# Mutating a minibinder against ketosteroid isomerase

The target is ketosteroid isomerase from Niastella yeongjuensis, or possibly one domain of it: MLKNQALIKLAYVAFNARNIDAILEVMHPEVKWPMAWGGGYANGHDEVRDYWEKQWKELDPHVTPVGFRERENGTLEVEVAQLVKDLAGNILFDGKVFHVYVINDGLLQRMEIEQ

The starting design is a helical minibinder of 86 residues: MTKREILIFYLKLILFLRENGAKLNGSFPKSVKFTAGQLARKSGISPEDYKEIPLDDESIAFIAELWRKYSDEEIERMVEKLEALQ

A model of the two together, with the target as the first chain:
């Protein structure tokens, strides 16, 4: 399970660096990634890229993993410190969220956001 | 969602915004839009019901007006009273 934690940490480092290609390298081709509440999922690499490129035109998010817990159903729960700024640097949100991952074939296949 | 439920959501949103670093400045509309989704997830509001909650400029101005007028303690009491009526 340390291998899966390392995979997720890599994804967050790449996200904070805006390195989409590096993030997608650790994502399953059939990834399901949640969009803003009410918007459903980005499915597959192309939709995830499109979603994040649009998001980063408006927002400057930063995600820091602060804890990991393996759930009984085999999913990996990450406690995340989430700092979101606008492009001018004003803080929009500075709080905690939970990211819950399904990992298949050594790749991130699905994430759910919980509070 | 009823008008009462939406008002309860706005009041809870003010508390959540204050707790999570938002300020009543030029960025407040973006803070509201981002943070409202987070609150809806936390509150168990379905994606379909969430789409019924107004977050347009007029609604954000109303939320800002409530923010200026009421303390955390006053908002907590208002939410408690409004929830008791449901």

The site consists mainly of the target's strands and loops. One region runs from Pro34 to Tyr41 and includes Trp37. Another runs from Asn90 to Val97 and includes Leu92 and Phe93. The target's Glu58, Leu59, Gln82, Val84, Asp86 and Ile113 to Gln115 complete the surface.

At the start, the binder's first helix meets the target's Phe93 through Phe16 and Asn20. Its second helix lays the residues from Ser27 to Lys42 across the site, and the following loop and third helix reach the target's Trp37 and Gly38.

Every structure and every effect on binding described here is computed, and none has been measured. Each variant is built on the running best, initially the starting design, and compared with it.

## Thr35Ser

Thr35Ser comes out ahead in the prediction and becomes the running best. The mutation removes a methyl group from the second helix and keeps the hydroxyl. Both side chains only graze the target's Leu92 and Phe93, and the binder's Ser31 actually loses its hydrogen bond to the Leu92 backbone. These contacts do not explain the gain.

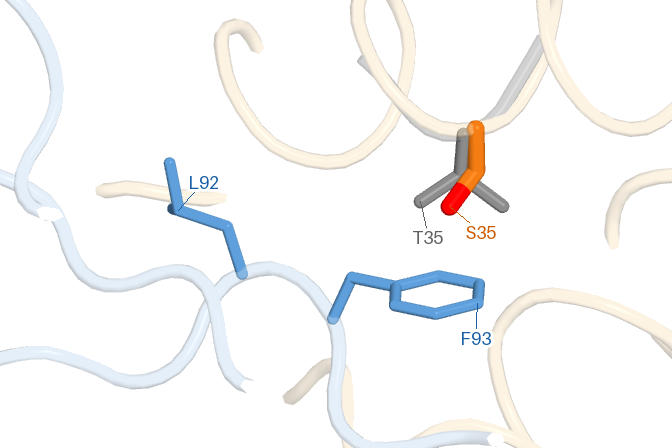
Thr35Ser beside the target's Leu92 and Phe93, with the old side chain in gray, the new one in orange and target residues in blue. Each close-up shows one of several predicted models, with close polar atoms joined by dashes; the text counts only contacts that most of the models share.

## Asn20Asp, Arg41Lys and Tyr50Ile

Together, Asn20Asp, Arg41Lys and Tyr50Ile fall far behind in the prediction, and the binder cannot be placed reliably. In the running best, Asn20 rests on the target's Phe93 and forms a backbone-to-backbone hydrogen bond with Asp94, while Arg41 and Tyr50 both touch the target's Trp37. A new negative charge near Asp94 could be unfavorable, but this variant cannot separate the mutations.

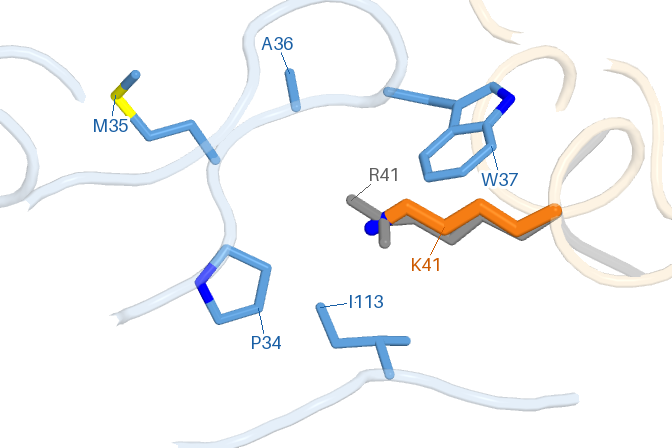
Arg41Lys, with the variant laid onto the earlier design's pose, near the target's Met35, Trp37 and Ile113.

## Lys30Arg, Arg41Pro and Lys51Met

The prediction puts Lys30Arg, Arg41Pro and Lys51Met far behind as a group. Arg30 stays against the target's Leu92 and adds a salt bridge to Glu58. Pro41, however, gives up arginine's hydrogen bond to the target's Met35 backbone and its packing against Trp37 and Ile113, and Met51 loses touch with Gly38. Proline is a plausible culprit, since it lacks the backbone NH that a helix uses for hydrogen bonding.

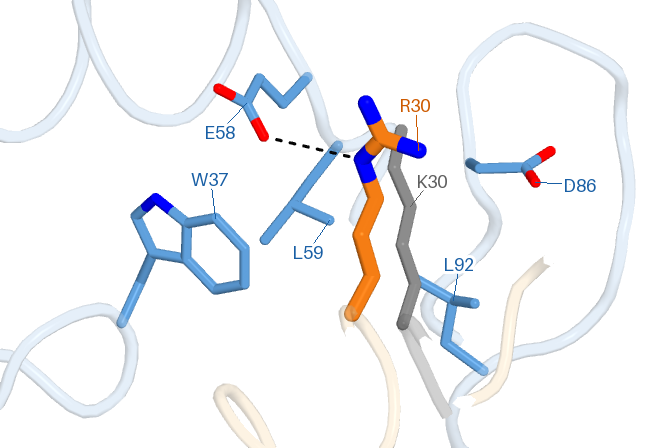
Lys30Arg with the target's Trp37, Glu58 and Leu92.

## Phe16Ala

Phe16Ala comes out far behind in the prediction. The phenylalanine on the first helix lies against the target's Phe93, whereas alanine makes no lasting contact. Farther away, the binder's Arg41, Ile45 and Pro47 lose their contacts with the target's Trp37. The aromatic ring probably both covers a hydrophobic surface and helps set how the binder sits.

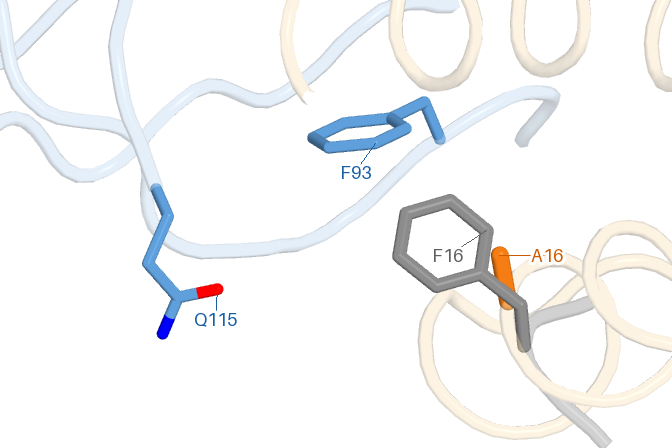
Phe16Ala near the target's Phe93 and Gln115.

## Asn20Val

With Asn20Val, the design drops far behind in the prediction. Valine touches the target's Ile91 instead of Phe93, and the backbone hydrogen bond to Asp94 disappears. The binder's Ser27 also loses its hydrogen bonds to the target's Asp86 and Asn90. A purely nonpolar side chain here seems to favor a shifted pose, whose new packing does not repay those losses.

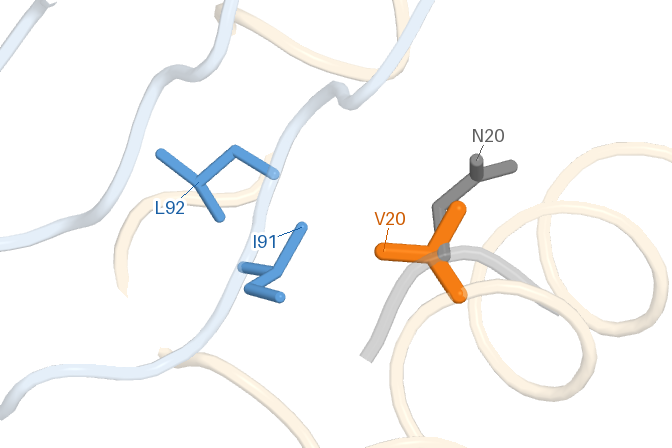
Asn20Val, with the old binder laid onto the new pose, beside the target's Ile91 and Leu92.

## Arg41Lys

On its own, Arg41Lys finishes about level in the prediction, and the running best stays. Lysine keeps the positive charge and the contact with the target's Ile113, adds Pro34, and hydrogen-bonds to the backbone of Gly40 instead of Met35. The target's Trp37 trades the binder's Ile45, Pro47 and Tyr50 for Lys33 and Phe34, so its partners appear exchangeable. Lysine alone therefore does not account for the earlier setback with Asn20Asp and Tyr50Ile.

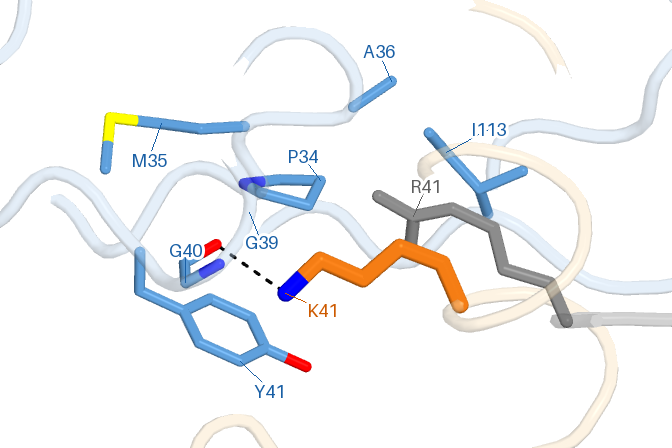
Arg41Lys among the target's Pro34, Met35, Gly40 and Ile113.

## Phe34Met

Phe34Met comes out behind in the prediction. Methionine reaches the same target residues as phenylalanine, Val84 and Phe93, so a change of partners is not the explanation. A flat, rigid ring may fill this hydrophobic patch better than a flexible chain, which also gives up more freedom on binding.

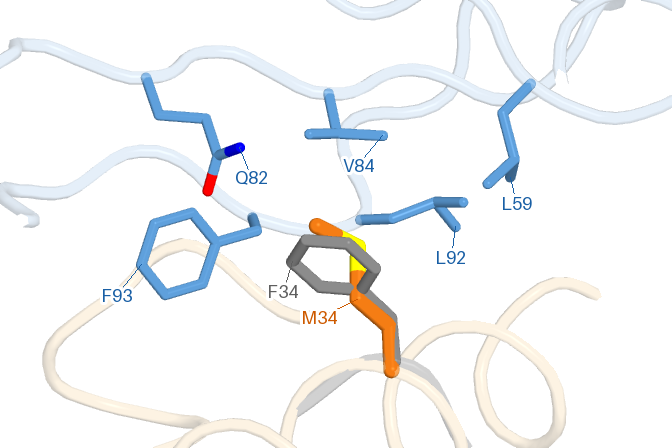
Phe34Met with the target's Val84, Leu92 and Phe93.

## Phe16Asn, Phe34Ile and Gln38Asn

Combining Phe16Asn, Phe34Ile and Gln38Asn leaves the design behind in the prediction. Asn16 no longer holds the target's Phe93, while Ile34 keeps Val84 and Phe93 and adds Leu92. The shorter Asn38 loses the hydrogen bond to the target's Gln82 and lies against Phe93 and Gln115. The result fits the earlier costs of removing either aromatic ring, though each mutation's share is unknown.

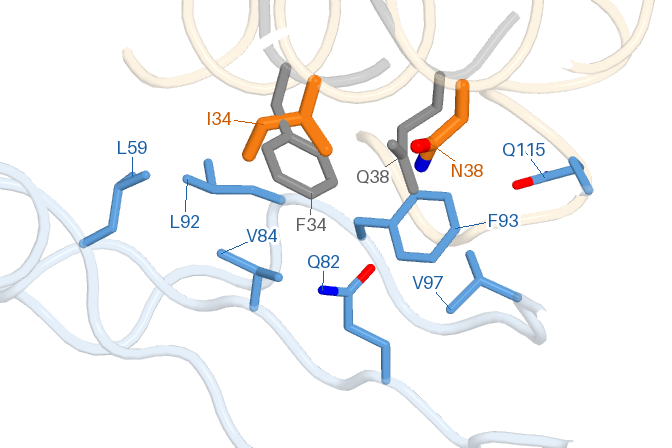
Phe34Ile and Gln38Asn near the target's Gln82, Val84, Phe93 and Gln115.

## Asn20Gln, Ala22Val and Ser27Asn

Asn20Gln, Ala22Val and Ser27Asn land far behind in the prediction, with no dependable bound arrangement. All enlarge residues along the target's stretch from Asp86 to Asp94. There, the binder's Ala22 skims Ile91 and Leu92, and its Ser27 hydrogen-bonds to Asp86 and Asn90. Crowding is a reasonable guess, but it cannot be pinned on one position.

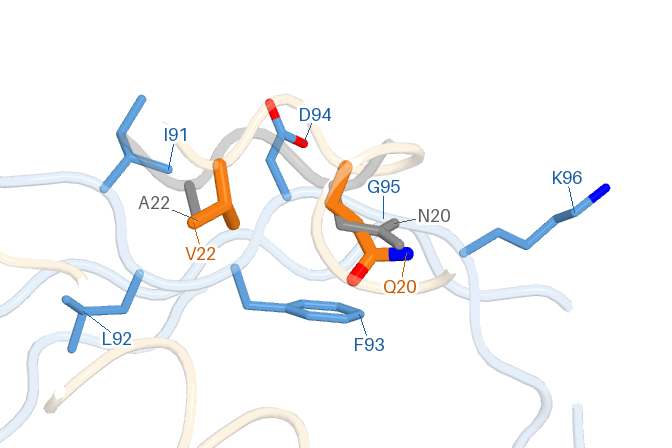
Asn20Gln and Ala22Val beside the target's residues from Ile91 to Lys96.

## Arg41Glu

Reversing a charge with Arg41Glu puts the design far behind in the prediction. Glutamate loses arginine's contacts and sits close to the target's Glu112, and the binder's Gln38 loses its hydrogen bond to the target's Gln82. Repulsion between the carboxylates is a likely cause. Unlike arginine and lysine, glutamate also has no side-chain donor to offer a backbone carbonyl.

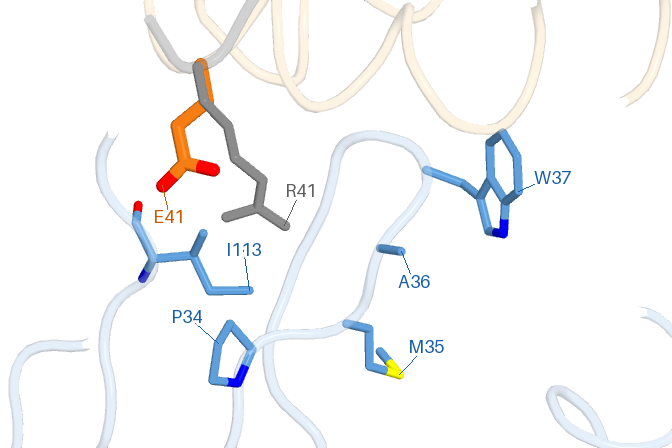
Arg41Glu near the target's Met35, Trp37 and Ile113.

## Gly21Phe, Ser27Gln and Phe34Ile

The variant with Gly21Phe, Ser27Gln and Phe34Ile trails far behind in the prediction and yields no trustworthy pose. It puts a bulky ring in the binder loop that brushes the target's Ile91, lengthens the hydrogen-bonding residue at 27 and removes the ring at 34. An earlier variant with Ile34 still docks, which casts suspicion on the other mutations without settling the matter.

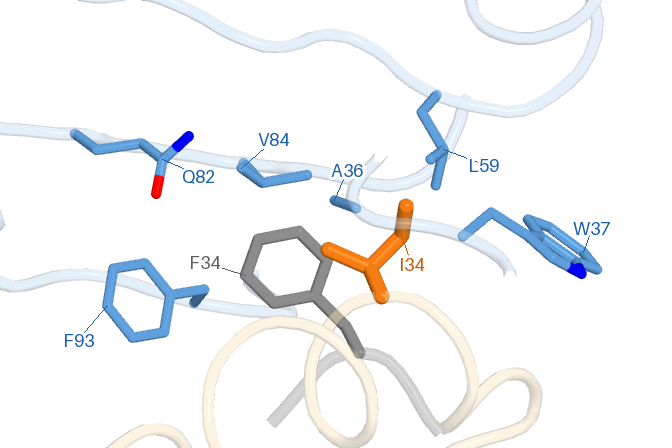
Phe34Ile with the target's Leu59, Val84 and Phe93.

## Asn20Thr

Asn20Thr comes out roughly even in the prediction and is not carried forward. Threonine preserves both the packing against the target's Phe93 and the backbone hydrogen bond to Asp94. It has nearly the shape of valine, with a hydroxyl in place of a methyl, so the contrast with Asn20Val suggests that polarity matters here.

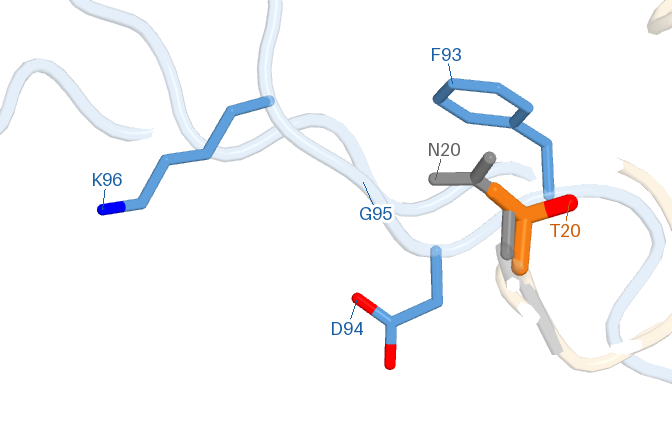
Asn20Thr beside the target's Phe93 and Asp94.

## Ser31Trp

Ser31Trp falls far behind in the prediction, and the binder finds no convincing position on the target. Serine sits directly against the target's Leu92. The much larger indole ring probably cannot fit there without pushing the second helix out of place.

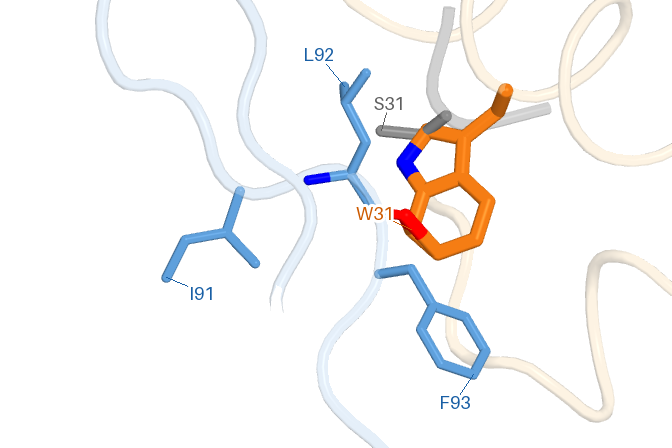
Ser31Trp near the target's Ile91, Leu92 and Phe93.

## Phe34Tyr, Gln38Val and Lys42Ala

Phe34Tyr, Gln38Val and Lys42Ala together come out ahead in the prediction, and all enter the running best. Tyr34 keeps the target's Val84 and Phe93, adds Ala36, Trp37 and Leu59, and takes over the hydrogen bond to Gln82 from position 38. Val38 only brushes the target, and Ala42 sits against its Glu114 and Gln115.

Elsewhere, the binder's Lys33 gains contact with the target's Trp37 as Arg41, Ile45 and Pro47 lose it, and Ser31 regains its bond to the Leu92 backbone. Tyrosine's ring and hydroxyl suit a hydrophobic patch with a polar edge, and smaller neighbors may let the helix settle closer. The credit belongs to the set, since none is tested alone.

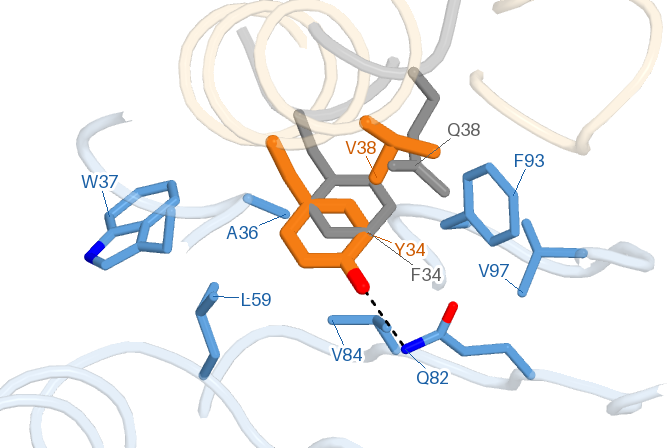
Phe34Tyr and Gln38Val among the target's Trp37, Leu59, Gln82, Val84 and Phe93.

## Arg41His

Arg41His moves ahead in the prediction and becomes the running best. In the preceding design, the binder's Arg41 hydrogen-bonds to the target's Tyr41 and leans on it and Ile113. Histidine instead nestles against the target's Pro34, Gly40 and Tyr41, with hydrogen bonds to the backbone of Met35 and Gly40. Its compact ring, able to donate and accept hydrogen bonds, seems to match this backbone well. Histidine is often neutral, so a full positive charge may be unnecessary.

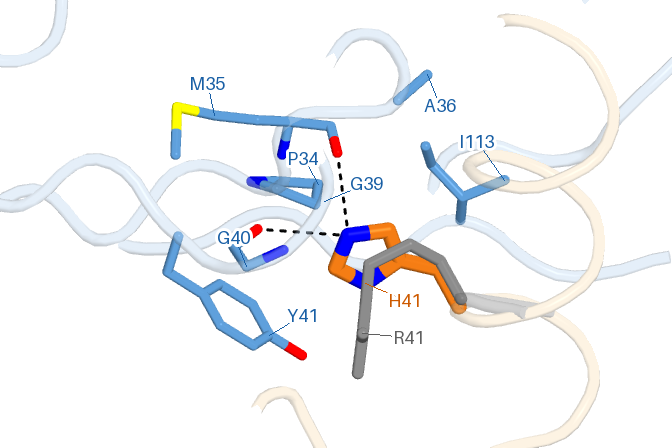
Arg41His with the target's Pro34, Met35, Gly40 and Tyr41.

## Ser31Trp, revisited

On the updated running best, Ser31Trp again comes out far behind in the prediction. This time there is a pose to read: tryptophan touches the target's Ile91, Leu92 and Phe93 and hydrogen-bonds to the backbone of Ile91 instead of Leu92. Meanwhile, the binder loses the bonds from Asn20 to the target's Asp94 and from Ser27 to Asp86 and Asn90. The ring appears to gain local contact by displacing its neighbors.

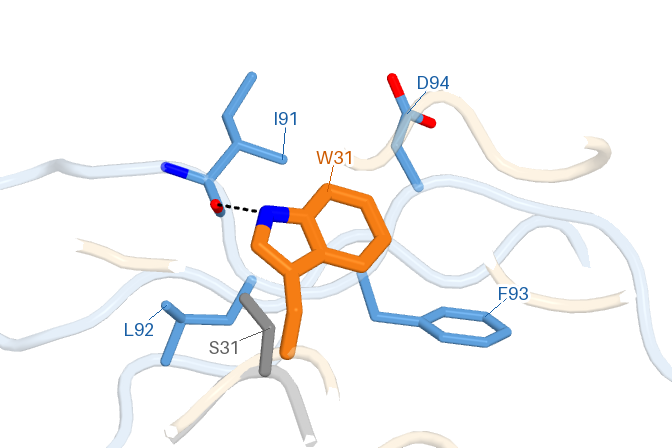
Ser31Trp beside the target's Ile91, Leu92, Phe93 and Asp94.

## Asn20Thr, revisited

Repeating Asn20Thr leaves the prediction essentially unchanged, so Asn20 stays. Threonine again rests on the target's Phe93 and keeps the backbone hydrogen bond to Asp94. That bond uses main-chain atoms, so different side chains can support it, provided they preserve the local geometry.

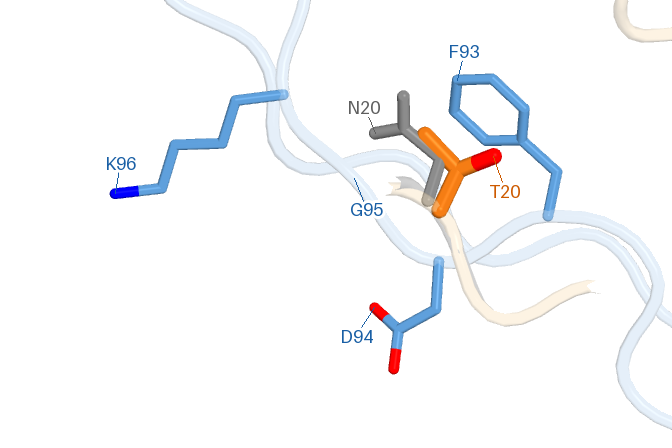
Asn20Thr with the target's residues from Phe93 to Lys96.

## Ala22Phe, Lys30His and Ser31Leu

The prediction places Ala22Phe, Lys30His and Ser31Leu far behind, without a credible docked structure. In the running best, all of these positions meet the target's Leu92, and Lys30 also touches Trp37 and forms a salt bridge with Glu58. Histidine is unlikely to sustain that bridge, and the larger residues at 22 and 31 may crowd Leu92. Their separate effects remain unresolved.

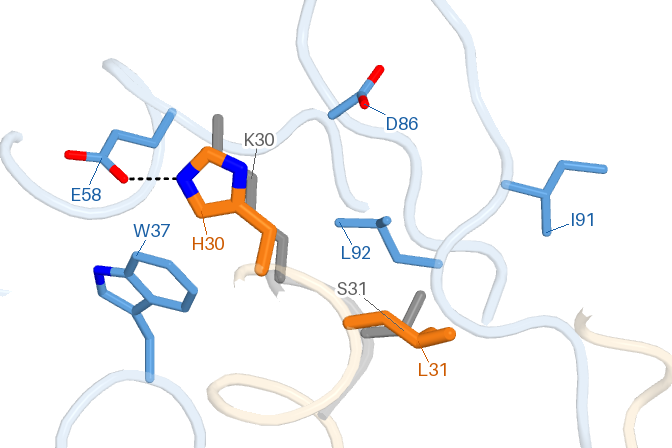
Lys30His and Ser31Leu near the target's Trp37, Glu58 and Leu92.

## Ser31Asp

Ser31Asp ends up far behind in the prediction. Aspartate still touches the target's Leu92 but loses the hydrogen bond to its backbone. The binder's Ser27 lets go of the target's Asp86 and Asn90, and the salt bridge from Lys30 to Glu58 breaks. Even a modest side chain can thus be costly here, perhaps because this one brings a negative charge against a hydrophobic residue in an acidic neighborhood.

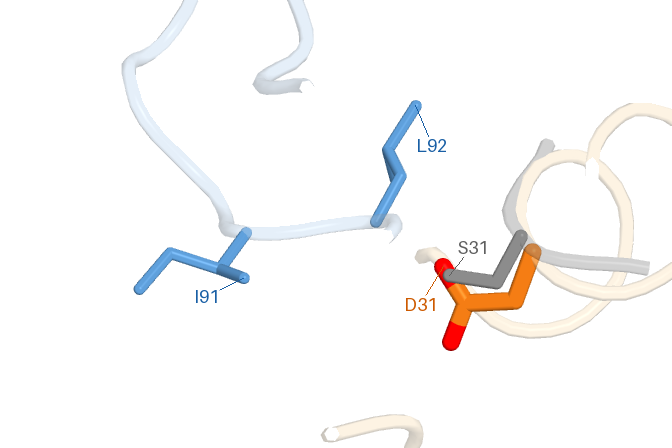
Ser31Asp beside the target's Ile91 and Leu92.

## What the target wants from a binder

The best design overall carries Phe34Tyr, Thr35Ser, Gln38Val, Arg41His and Lys42Ala, all on the second helix. It comes out far ahead of the start in the prediction, with a confidently modelled interface.

Its sequence is: MTKREILIFYLKLILFLRENGAKLNGSFPKSVKYSAGVLAHASGISPEDYKEIPLDDESIAFIAELWRKYSDEEIERMVEKLEALQ

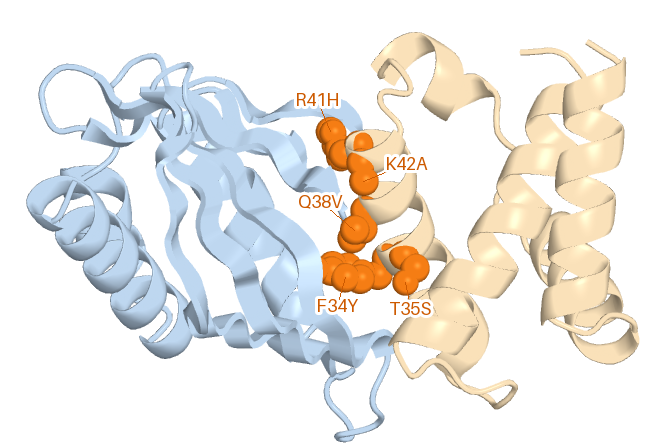
The whole final complex, with the target in pale blue, the binder in pale orange and the side chains that differ from the start as orange spheres.

The predictions favor aromatic rings at binder positions 16 and 34, both against the target's Phe93. Tyrosine at 34, accompanied by Val38 and Ala42, also reaches the target's Trp37 and Leu59 and hydrogen-bonds to Gln82. At binder position 41 they favor a side chain that can hydrogen-bond to the target's backbone around Met35 and Gly40, with histidine doing best. Serine is preferred to threonine at 35, for reasons the contacts leave open.

Along the target's stretch from Asp86 to Asp94, the predictions favor small, uncharged polar residues: asparagine or threonine at binder position 20, and serine at 31. The best design also keeps Ser27 bonded to the target's Asp86 and Asn90, and Lys30 paired with Glu58, although neither binder position is mutated alone.

The predictions disfavor removing either aromatic ring, placing valine at 20, adding bulk at 31, and introducing a negative charge at 31 or 41. Proline at 41 and larger residues at 21, 22 and 27 deserve caution too, though that evidence comes only from combined mutations.